# Nanobody substitutions against a Eubacteriales FAD binding domain-containing protein

The target is an FAD binding domain-containing protein from Eubacteriales, possibly just one domain of it. The site is a largely nonpolar surface of loops, helices and strands, and the binder is a 117-residue nanobody (VHH). All structures and binding effects here are predictions, and nothing has been measured.

Target sequence: MLTIKNYARPETVEEALSLLRAKKSNVALGGMLWLKLQSKTVDTAVDLSGLGLDAIEETDGGWRIGAMVSLRQLETHEGLAAFTGGAMAESVKHIVGVQLRNLATIGGSVFGRFGFSDPLTLLLALDAKVELAEAGRMSLEEFAASSIRKDILTHIFIPGGKVEAVYLSQRNSATDFPVLTCAVVRREGKVACAVGARPARAARFDDEAGLLAKGVNEESAAAFAGDVARRAVFGSNTRGSAEYRREVCRALVSRAALKLEEK

Starting nanobody: EVQLVESGGGLVQPGGSLRLSCAASGGAFALSMMGWFRQAPGKEREFVAAILTLSGRTAYADSVKGRFTISADNSKNTAYLQMNSLKPEDTAVYYCAKVRNEYGYDWGQGTLVTVSS

In silico complex, binder last:
Amino acid sequence: MLTIKNYARPETVEEALSLLRAKKSNVALGGMLWLKLQSKTVDTAVDLSGLGLDAIEETDGGWRIGAMVSLRQLETHEGLAAFTGGAMAESVKHIVGVQLRNLATIGGSVFGRFGFSDPLTLLLALDAKVELAEAGRMSLEEFAASSIRKDILTHIFIPGGKVEAVYLSQRNSATDFPVLTCAVVRREGKVACAVGARPARAARFDDEAGLLAKGVNEESAAAFAGDVARRAVFGSNTRGSAEYRREVCRALVSRAALKLEEK
Amino acid sequence: EVQLVESGGGLVQPGGSLRLSCAASGGAFALSMMGWFRQAPGKEREFVAAILTLSGRTAYADSVKGRFTISADNSKNTAYLQMNSLKPEDTAVYYCAKVRNEYGYDWGQGTLVTVSS
């Protein structure tokens, strides 16, 4: 049986961090838990809803997204829709139902670093950065690989400028966890890909060989997809085998690359 | 494993009230998102209300806003739906749900609510 002794809703990030770190069993709530519980006892559940972290702002350098921004806010944000060509909305639309996306947060989808996280895949391809209350600013790629647990994700930054982004996923049913997630982003002629639900968490695979540098067509898209599928590591679970995921990866990455030309 | 048992359904006249209960076991109820859905005959299952059980934050479908109230009692691992000012169009089987890792639901078996003269 789970025991929770105290609930706190601090009004500053400094207070929230202090409370979170005061006891080993303390946890952060950004609506739901951001991390899987490690104990049947929680001394203090620290609610992040009072910290003013629920805004989406366009800045000189791009986009600044508070960690308590809801998935529904991201889904319906017109500026991000224009910036990502609809990819942001696509990355969250399969997560729970519409009204429940009003209660789920982007911080929860990112901080957990779960294999099934659709937004993590897109944000990696967009070259996002994160800000943590203690650890400070780092790339999302660095954060995703880290073992940081007793910190507070406050903001996500998406670099601005011209981007062309595509998000695709394969699912056995519309509301289930993905079999594979895929995002392809082009910035100033350079292409990045992220692949998640492998079932491991999303990882980034840039077009280092420049396979798409002279244009995207069926041949170059297939070559790039083959390169990503070769470099990525896939596992098996009840949703799909590693071999199936590799073939899905070839198909989704090729399709996503070709969709860049439709932007 | 999560088990959800709904109760409190029944026949009620228009304008009346009912309170549904959802007793949960086999999970971390106090740190969960719990919801109510309903399915009228011949229709798709639709969202009614949800609650973050510890903070108490809620969401409602427009069709029930102001008439229905979702709540949770963490000491009893139970979510409630207080339904006031009931209308014939509220007639449905009401299902309790627990959100599974943000993407899926664990469902109860349902309780029938009939609003009729």
């Amino acid at each position: 049986m789970l025991t929770i002794k105290n609930y706190a809703r601090p009004e500053t990030v400094e207070e929230a961090l202090s409370l979170l770190r005061a006891k080993k069993s303390n946890v952060a709530l950004g609506g739901m838990l951001w991390l899987k519980l490690q104990s049947k006892t929680v001394d203090t559940a620290v609610d992040l809803s009072g910290l003013g972290l629920d805004a989406i702002e366009e800045t000189d350098g791009g986009w600044r997204i508070g960690a308590m921004v809801s998935l529904r806010q991201l889904e319906t944000h017109e500026g991000l829709a224009a910036f990502t060509g609809g990819a942001m909305a696509e990355s969250v639309k399969h997560i729970v139902g519409v009204q429940l996306r009003n209660l789920a947060t982007i911080g929860g989808s990112v901080f957990g670093r779960f294999g099934f996280s659709d937004p993590l895949t897109l944000l990696l391809a967009l070259d996002a950065k994160v800000e943590l209350a203690e650890a400070g600013r780092m790339s999302l790629e660095e954060f995703a690989a880290s073992s940081i647990r007793k910190d507070i994700l406050t903001h996500i930054f998406i670099p601005g400028g011209k981007v062309e982004a595509v998000y695709l996923s394969q699912r056995n049913s519309a509301t289930d966890f993905p079999v594979l997630t895929c995002a392809v982003v082009r910035r100033e002629g350079k292409v990045a890909c992220a692949v998640g639900a492998r079932p491991a968490r999303a990882a980034r695979f840039d077009d280092e060989a420049g396979l798409l540098a002279k244009g995207v067509n069926e041949e170059s898209a297939a070559a790039f997809a083959g390169d990503v599928a070769r470099r990525a590591v896939f596992g098996s679970n009840t949703r799909g085998s590693a071999e199936y995921r590799r073939e899905v990866c070839r198909a989704l990455v090729s399709r996503a690359a070709l969709k860049l030309e439709e932007k | 494993e999560v088990q959800l048992v709904e109760s409190g359904g029944g026949l009620v006249q228009p304008g009346g009230s009912l309170r549904l209960s959802c007793a949960a076991s086999g999970g971390a109820f106090a740190l969960s998102m719990m919801g109510w859905f309903r399915q009228a005959p011949g229709k798709e299952r639709e969202f009614v209300a949800a609650i973050l059980t510890l903070s108490g934050r809620t969401a409602y479908a427009d069709s029930v806003k102001g008439r229905f109230t979702i709540s949770a009692d963490n000491s009893k691992n139970t979510a409630y739906l207080q339904m006031n000012s009931l209308k014939p169009e509220d007639t449905a089987v009401y299902y309790c749900a627990k959100v599974r890792n943000e993407y899926g639901y664990d469902w109860g078996q349902g309780t029938l609510v009939t609003v009729s003269s």

Numbering runs sequentially along each chain, without an antibody scheme. At the start, the binder's CDR1 and CDR2 cover the target's N-terminal residues and the area around Leu103, while CDR3 reaches toward target Val96, Phe116 and Phe177. Each round makes substitutions in the baseline, meaning the best design so far, and is compared with it.

## Round 1: E102Y

Binder Glu102, in CDR3, touches target Met32, hydrogen-bonds to Ser109 and pairs backbone to backbone with Val96. With tyrosine here the design ranks better, and it becomes the baseline.

Tyr102 gives up both hydrogen bonds, forms one to the target's Gly30 backbone, and lies against Met32, Ala104 and Gly108. Burying a ring in these nonpolar surroundings probably costs less than burying a charge.

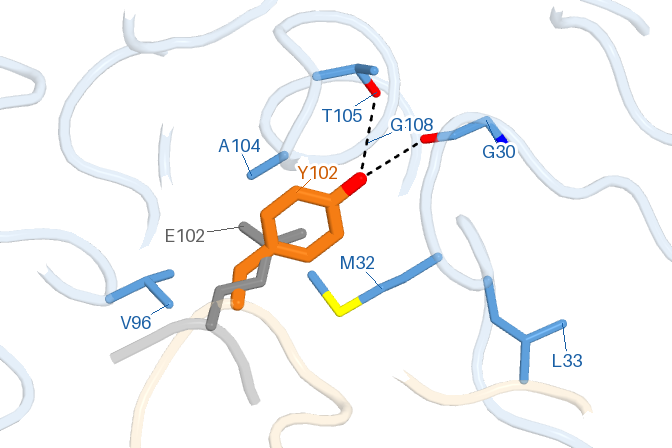
E102Y near target Gly30, Met32, Ala104 and Gly108, with the old side chain gray, the new one orange and target residues blue. Each close-up shows one of several predicted models, with close polar atoms joined by dashes; the text goes by what most predictions agree on, which may be fewer bonds.

## Round 2: Y105S

In CDR3, binder Tyr105 rests on target Val96 and Leu100. Serine is predicted to destabilize the complex, so tyrosine stays.

Ser105 makes no lasting contact with the target. Binder Phe37 now reaches target Leu100, but this apparently cannot replace the cover that the ring provides.

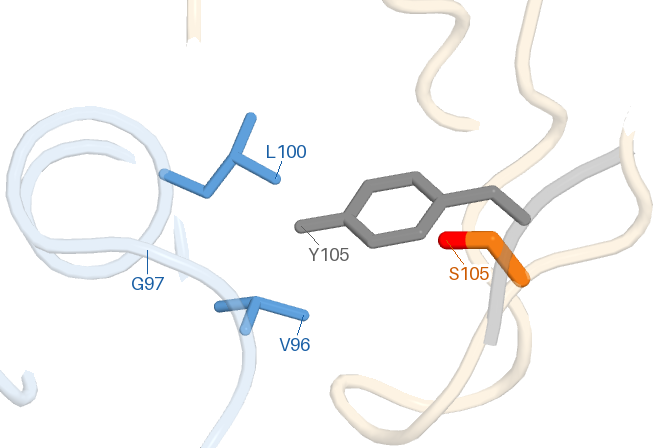
Y105S with target Val96, Gly97 and Leu100.

## Round 3: A50M/R100M

Binder Ala50, in CDR2, sits against target Leu100, while Arg100 in CDR3 only grazes target Met32 and Leu37. The double methionine variant is far less likely to bind, by the model, and is dropped.

It yields no reliable structure of the complex. Methionine may be too large for the space at position 50, but losing the arginine could also matter.

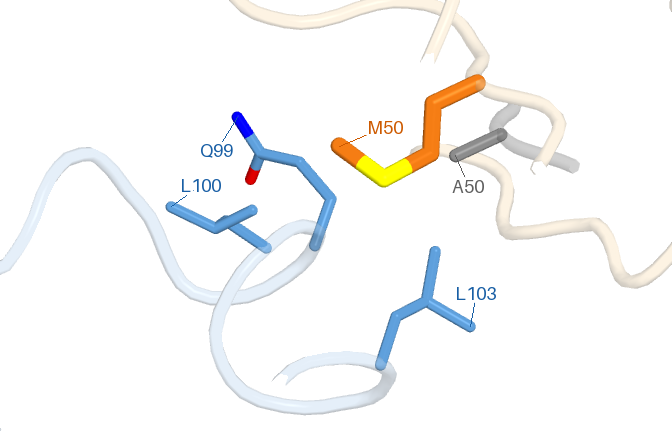
A50M beside target Gln99, Leu100 and Leu103.

## Round 4: L52S

The binder's CDR2 residue Leu52 contacts target Gly31 and Leu103. Serine makes a much poorer predicted binder, and the baseline stands.

The model cannot place this variant with confidence. Since only one residue changes, Leu52 clearly matters to the prediction, presumably because a small polar side chain leaves a gap against target Leu103.

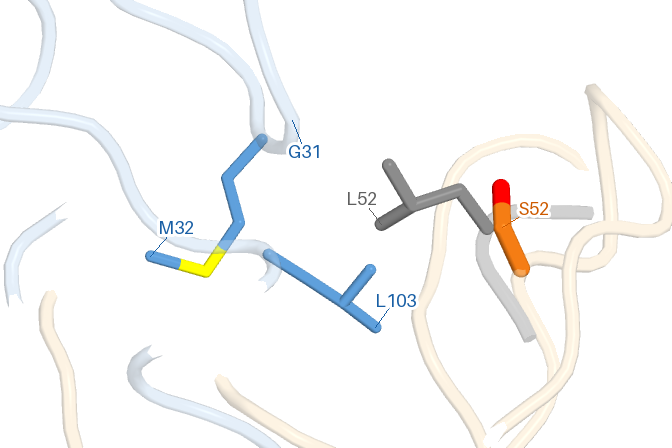
L52S with target Gly31, Met32 and Leu103.

## Round 5: L31I/A50W

Binder Leu31, in CDR1, nestles among target Leu2, Ile4, Leu29, Leu33 and Leu37, and Ala50 meets target Leu100. This pair ranks far worse and is discarded.

No dependable pose emerges. Both rounds that enlarge Ala50 end this way, which suggests limited room, though neither tests it alone. Isoleucine's branching close to the backbone may also fit the leucine's pocket badly.

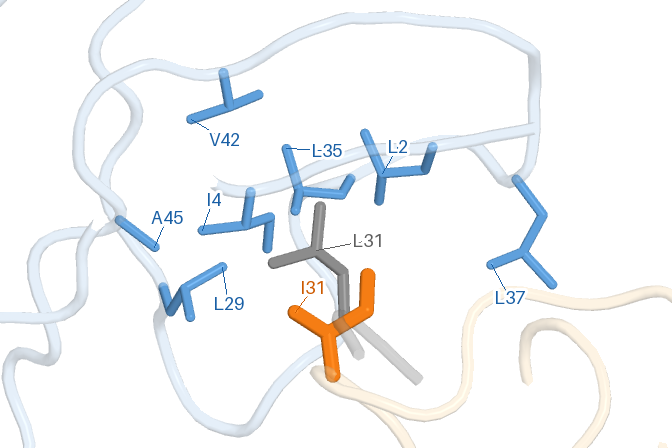
L31I among target Leu2, Ile4, Leu29 and Leu37.

## Round 6: L31T/Y102W

Binder Leu31 fills that same aliphatic pocket, while Tyr102 bonds to the target's Gly30 backbone and touches Met32, Ala104 and Gly108. The result is expected to be a weaker binder, so neither substitution is kept.

Thr31 reaches only target Leu2 and Trp34. Trp102 restores the backbone bond with target Val96 and contacts Met32, Ser109, Phe114 and Phe116. The underfilled pocket at 31 seems the likelier cost, although the two effects cannot be separated.

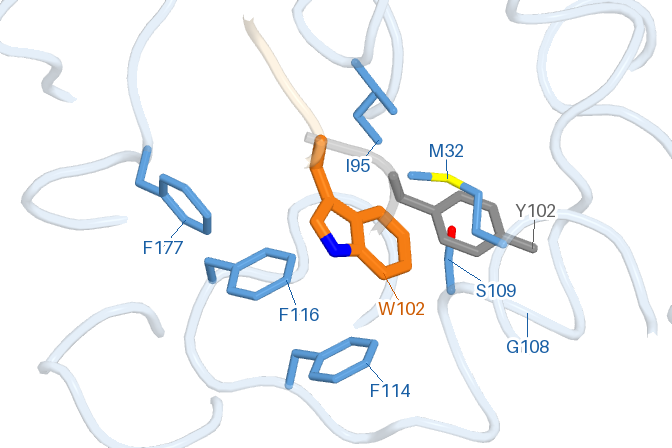
Y102W near target Met32, Ser109, Phe114 and Phe116.

## Round 7: L54M/Y102P

Binder Leu54, in CDR2, lies on target Tyr7 and Leu29, and Tyr102 still sits by target Gly30, Met32, Ala104 and Gly108. Together the substitutions are predicted to stabilize the complex greatly, and both enter the baseline.

Met54 keeps the leucine's partners and adds target Ile4. Pro102 meets target Leu33, Trp34 and Phe116 and recovers the backbone bond with Val96. Proline has no amide hydrogen, so it must accept this bond through its carbonyl, and its ring may hold CDR3 in a suitable shape. Either substitution could supply most of the gain.

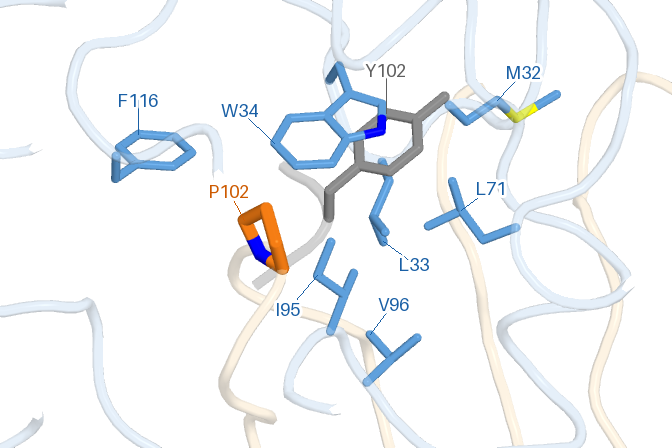
Y102P with target Leu33, Trp34, Val96 and Phe116.

## Round 8: L31G/N101W

Binder Leu31 now contacts target Leu2, Ile4, Leu29, Leu35 and Leu37, while Asn101 in CDR3 touches target Phe177. The variant ranks worse and is set aside.

Gly31 only brushes target Ile4, Met32 and Leu33, whereas Trp101 settles against target Met32, Ile95, Val96 and Ala104. Emptying the pocket at 31 plausibly costs more than the new ring can repay.

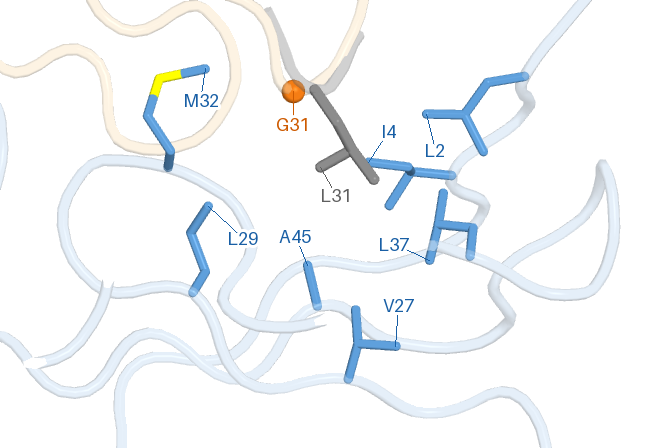
L31G among target Leu2, Ile4, Leu29 and Leu37.

## Round 9: L31F/P102G

Binder Leu31 occupies its pocket, and Pro102 touches target Leu33, Trp34 and Phe116 while bonding to the Val96 backbone. A much weaker binder is expected from this pair, leaving the baseline unchanged.

Phe31 actually reaches further, to target Val27, Val42 and Ala45, but Gly102 loses the backbone bond and keeps only faint contacts. Glycine may loosen CDR3, or the phenyl ring may crowd the pocket. Broader contact at one position does not guarantee a better design.

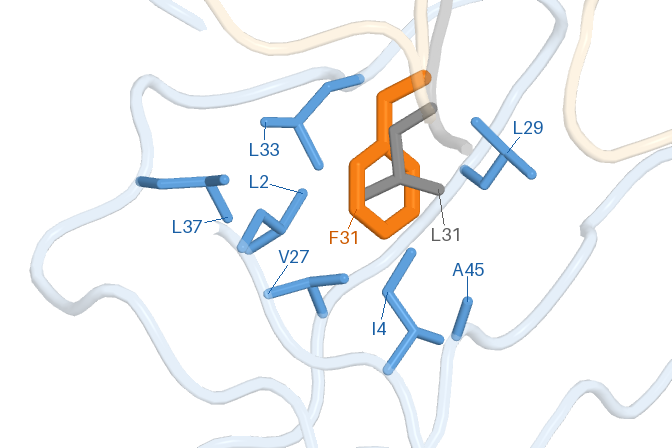
L31F with target Leu2, Ile4, Val27, Leu29 and Ala45.

## Round 10: M54E/P102I

Binder Met54 covers target Ile4, Tyr7 and Leu29, and Pro102 holds the backbone bond to target Val96. By the model, this variant is far less likely to bind, and it goes no further.

Its placement is too uncertain to read contacts from. Glutamate would bring a charge onto a nonpolar patch, and isoleucine lacks proline's backbone constraint, so either could be responsible.

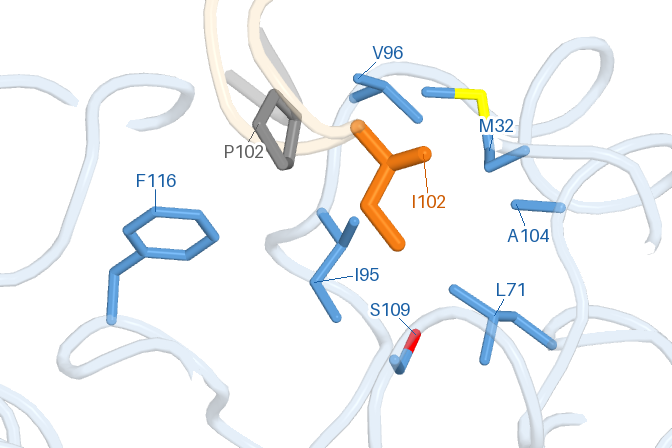
P102I near target Met32, Ile95, Val96 and Phe116.

## Round 11: A59L/N101W

Binder Ala59, in CDR2, touches target Leu103, and Asn101 touches target Phe177. This combination is a better predicted binder and takes over as the baseline.

Leu59 extends across target Gln99, Asn102 and Leu103. Trp101 finds the same target residues as in round 8: Met32, Ile95, Val96 and Ala104. Both probably bury more nonpolar surface. The contrast with round 8 points to L31G as the liability there, but does not show how Leu59 and Trp101 share the credit here.

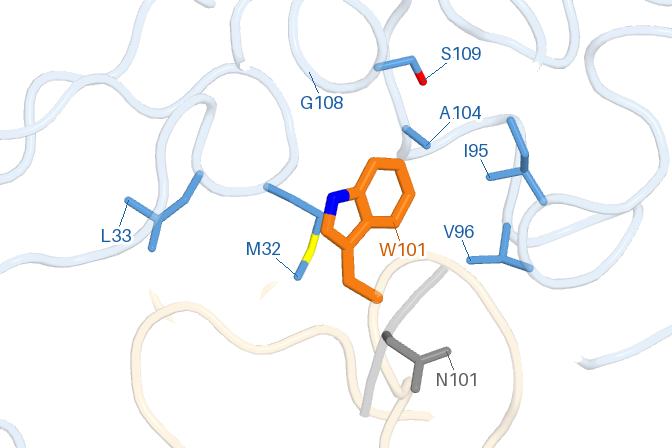
N101W against target Met32, Ile95, Val96 and Ala104.

## Round 12: M33W/W101Y

Binder Met33, in CDR1, spans target Met32, Leu100 and Leu103, and Trp101 also meets Met32, along with Ile95, Val96 and Ala104. The substitutions are predicted to destabilize the complex severely and are not retained.

Trp33 hydrogen-bonds to the target's Gly31 backbone but keeps only Leu103 of its old partners. Tyr101 shifts to target Leu33 and Lys36. Binder Leu31 and Phe47 lose contacts too, suggesting a disturbance across the interface.

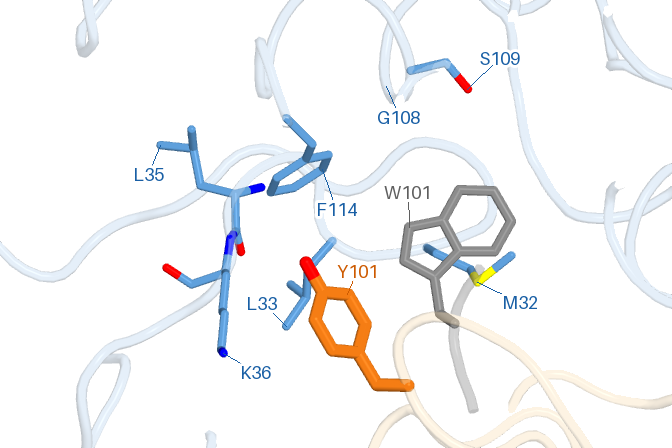
W101Y with target Met32, Leu33 and Lys36.

## Round 13: L52R/M54F

In CDR2, binder Leu52 meets target Gly31 and Leu103, while Met54 lies over target Ile4, Tyr7 and Leu29. The design ranks far worse, so both residues stay as they are.

The model finds no convincing arrangement. As with serine in round 4, a polar residue at 52 probably suits target Leu103 poorly. That leaves the effect of phenylalanine at 54 unknown.

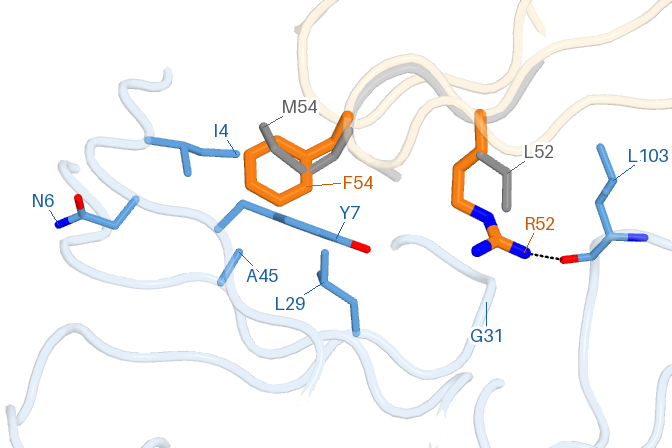
M54F/L52R near target Ile4, Tyr7, Leu29, Gly31 and Leu103.

## Round 14: L31Y/M54Q

Binder Leu31 and Met54 share target Ile4 and Leu29, with Leu31 also reaching Leu2, Leu33 and Leu37, and Met54 reaching Tyr7. This variant is a far poorer predicted binder and is not carried forward.

Tyr31 shifts to target Leu29, Met32 and Leu35 and hydrogen-bonds to the Gly31 backbone. Gln54 retains only target Ile4, and binder Ser55 loses target Tyr7. The added hydrogen bond apparently cannot offset the lost nonpolar contact.

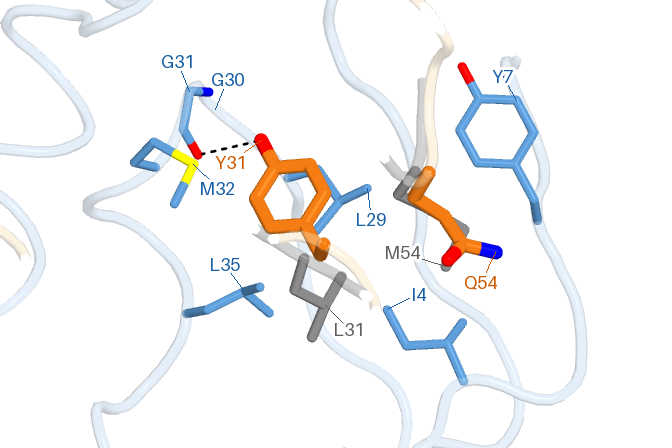
L31Y/M54Q with target Ile4, Tyr7, Leu29, Gly31 and Met32.

## Round 15: L31I/L52A

Binder Leu31 sits in its aliphatic pocket, and Leu52 rests against target Gly31 and Leu103. The model makes this pair much less likely to bind, and the baseline holds.

Ile31 keeps only target Leu2 and Ile4, while Ala52 hardly reaches target Leu103. Both replacements are nonpolar, so shape and reach seem to matter as well as hydrophobicity.

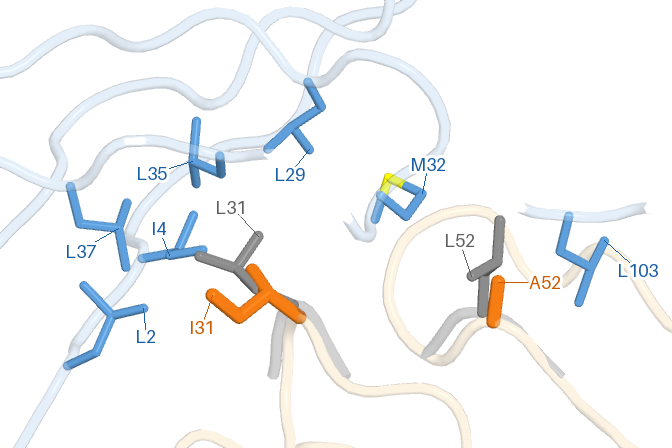
L31I/L52A near target Leu2, Ile4, Leu29 and Leu103.

## Round 16: M33T/V99P

Binder Met33 contacts target Met32, Leu100 and Leu103, while Val99 in CDR3 lightly touches target Val96 and Leu100. The variant is expected to be a weaker binder and is not adopted.

Thr33 only skims the methionine's partners, and Pro99 rests on target Leu100. Binder Trp101 loses target Ile95 and gains Leu100 and Leu103, perhaps moving into space left by the shorter threonine. Proline could also be reshaping the loop.

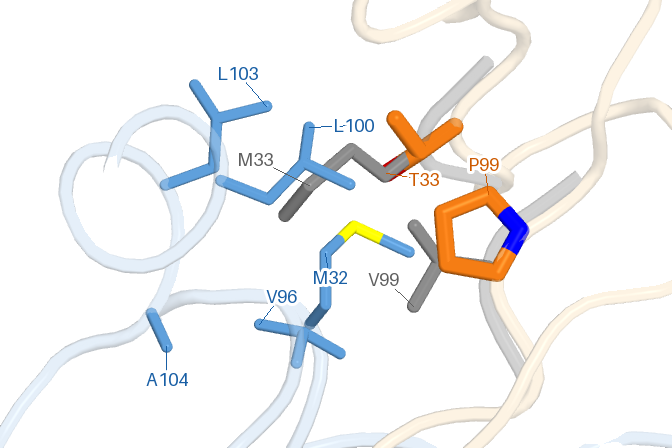
M33T/V99P with target Met32, Val96, Leu100 and Leu103.

## The resulting design

The best design comes from round 11 and carries L54M/A59L/N101W/E102P relative to the start. It ranks far better than the starting nanobody, and its interface is predicted with confidence.

Final nanobody: EVQLVESGGGLVQPGGSLRLSCAASGGAFALSMMGWFRQAPGKEREFVAAILTMSGRTLYADSVKGRFTISADNSKNTAYLQMNSLKPEDTAVYYCAKVRWPYGYDWGQGTLVTVSS

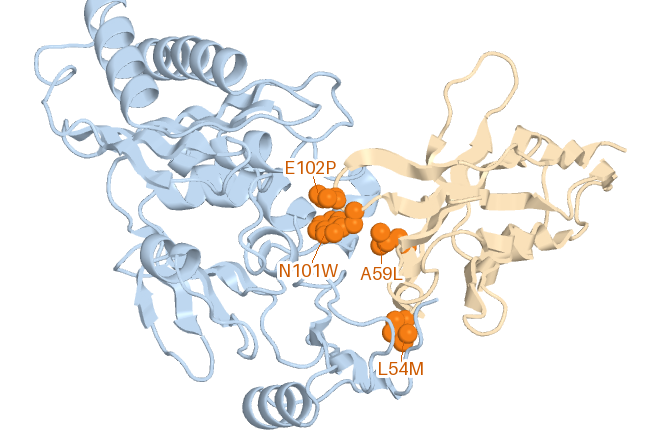
The whole final complex, with the target pale blue, the binder pale orange and side chains that differ from the start as orange spheres.

## What this target wants from a binder

The predictions favor well-fitted nonpolar side chains. On the target's N-terminal patch, that means binder Leu31 among Leu2, Ile4, Leu29, Leu33 and Leu37, and flexible Met54 over Ile4, Tyr7 and Leu29. Around target Leu100 and Leu103, they favor binder Met33, Leu52, Leu59 and an aromatic Tyr105.

In CDR3, the favored combination is Trp101 against target Met32, Ile95 and Val96, followed by Pro102 bonding to the Val96 backbone. Binder Tyr103, never varied, lies against target Phe116 and Phe177 and hydrogen-bonds to Asp118.

The predictions argue against shrinking or reshaping 31 and 33, small or charged residues at 52, polar ones at 54, bulk at 50, glycine at 102 and serine at 105. The evidence is firmest for 52 and 105, where serine is tested alone; the other warnings rest on paired substitutions.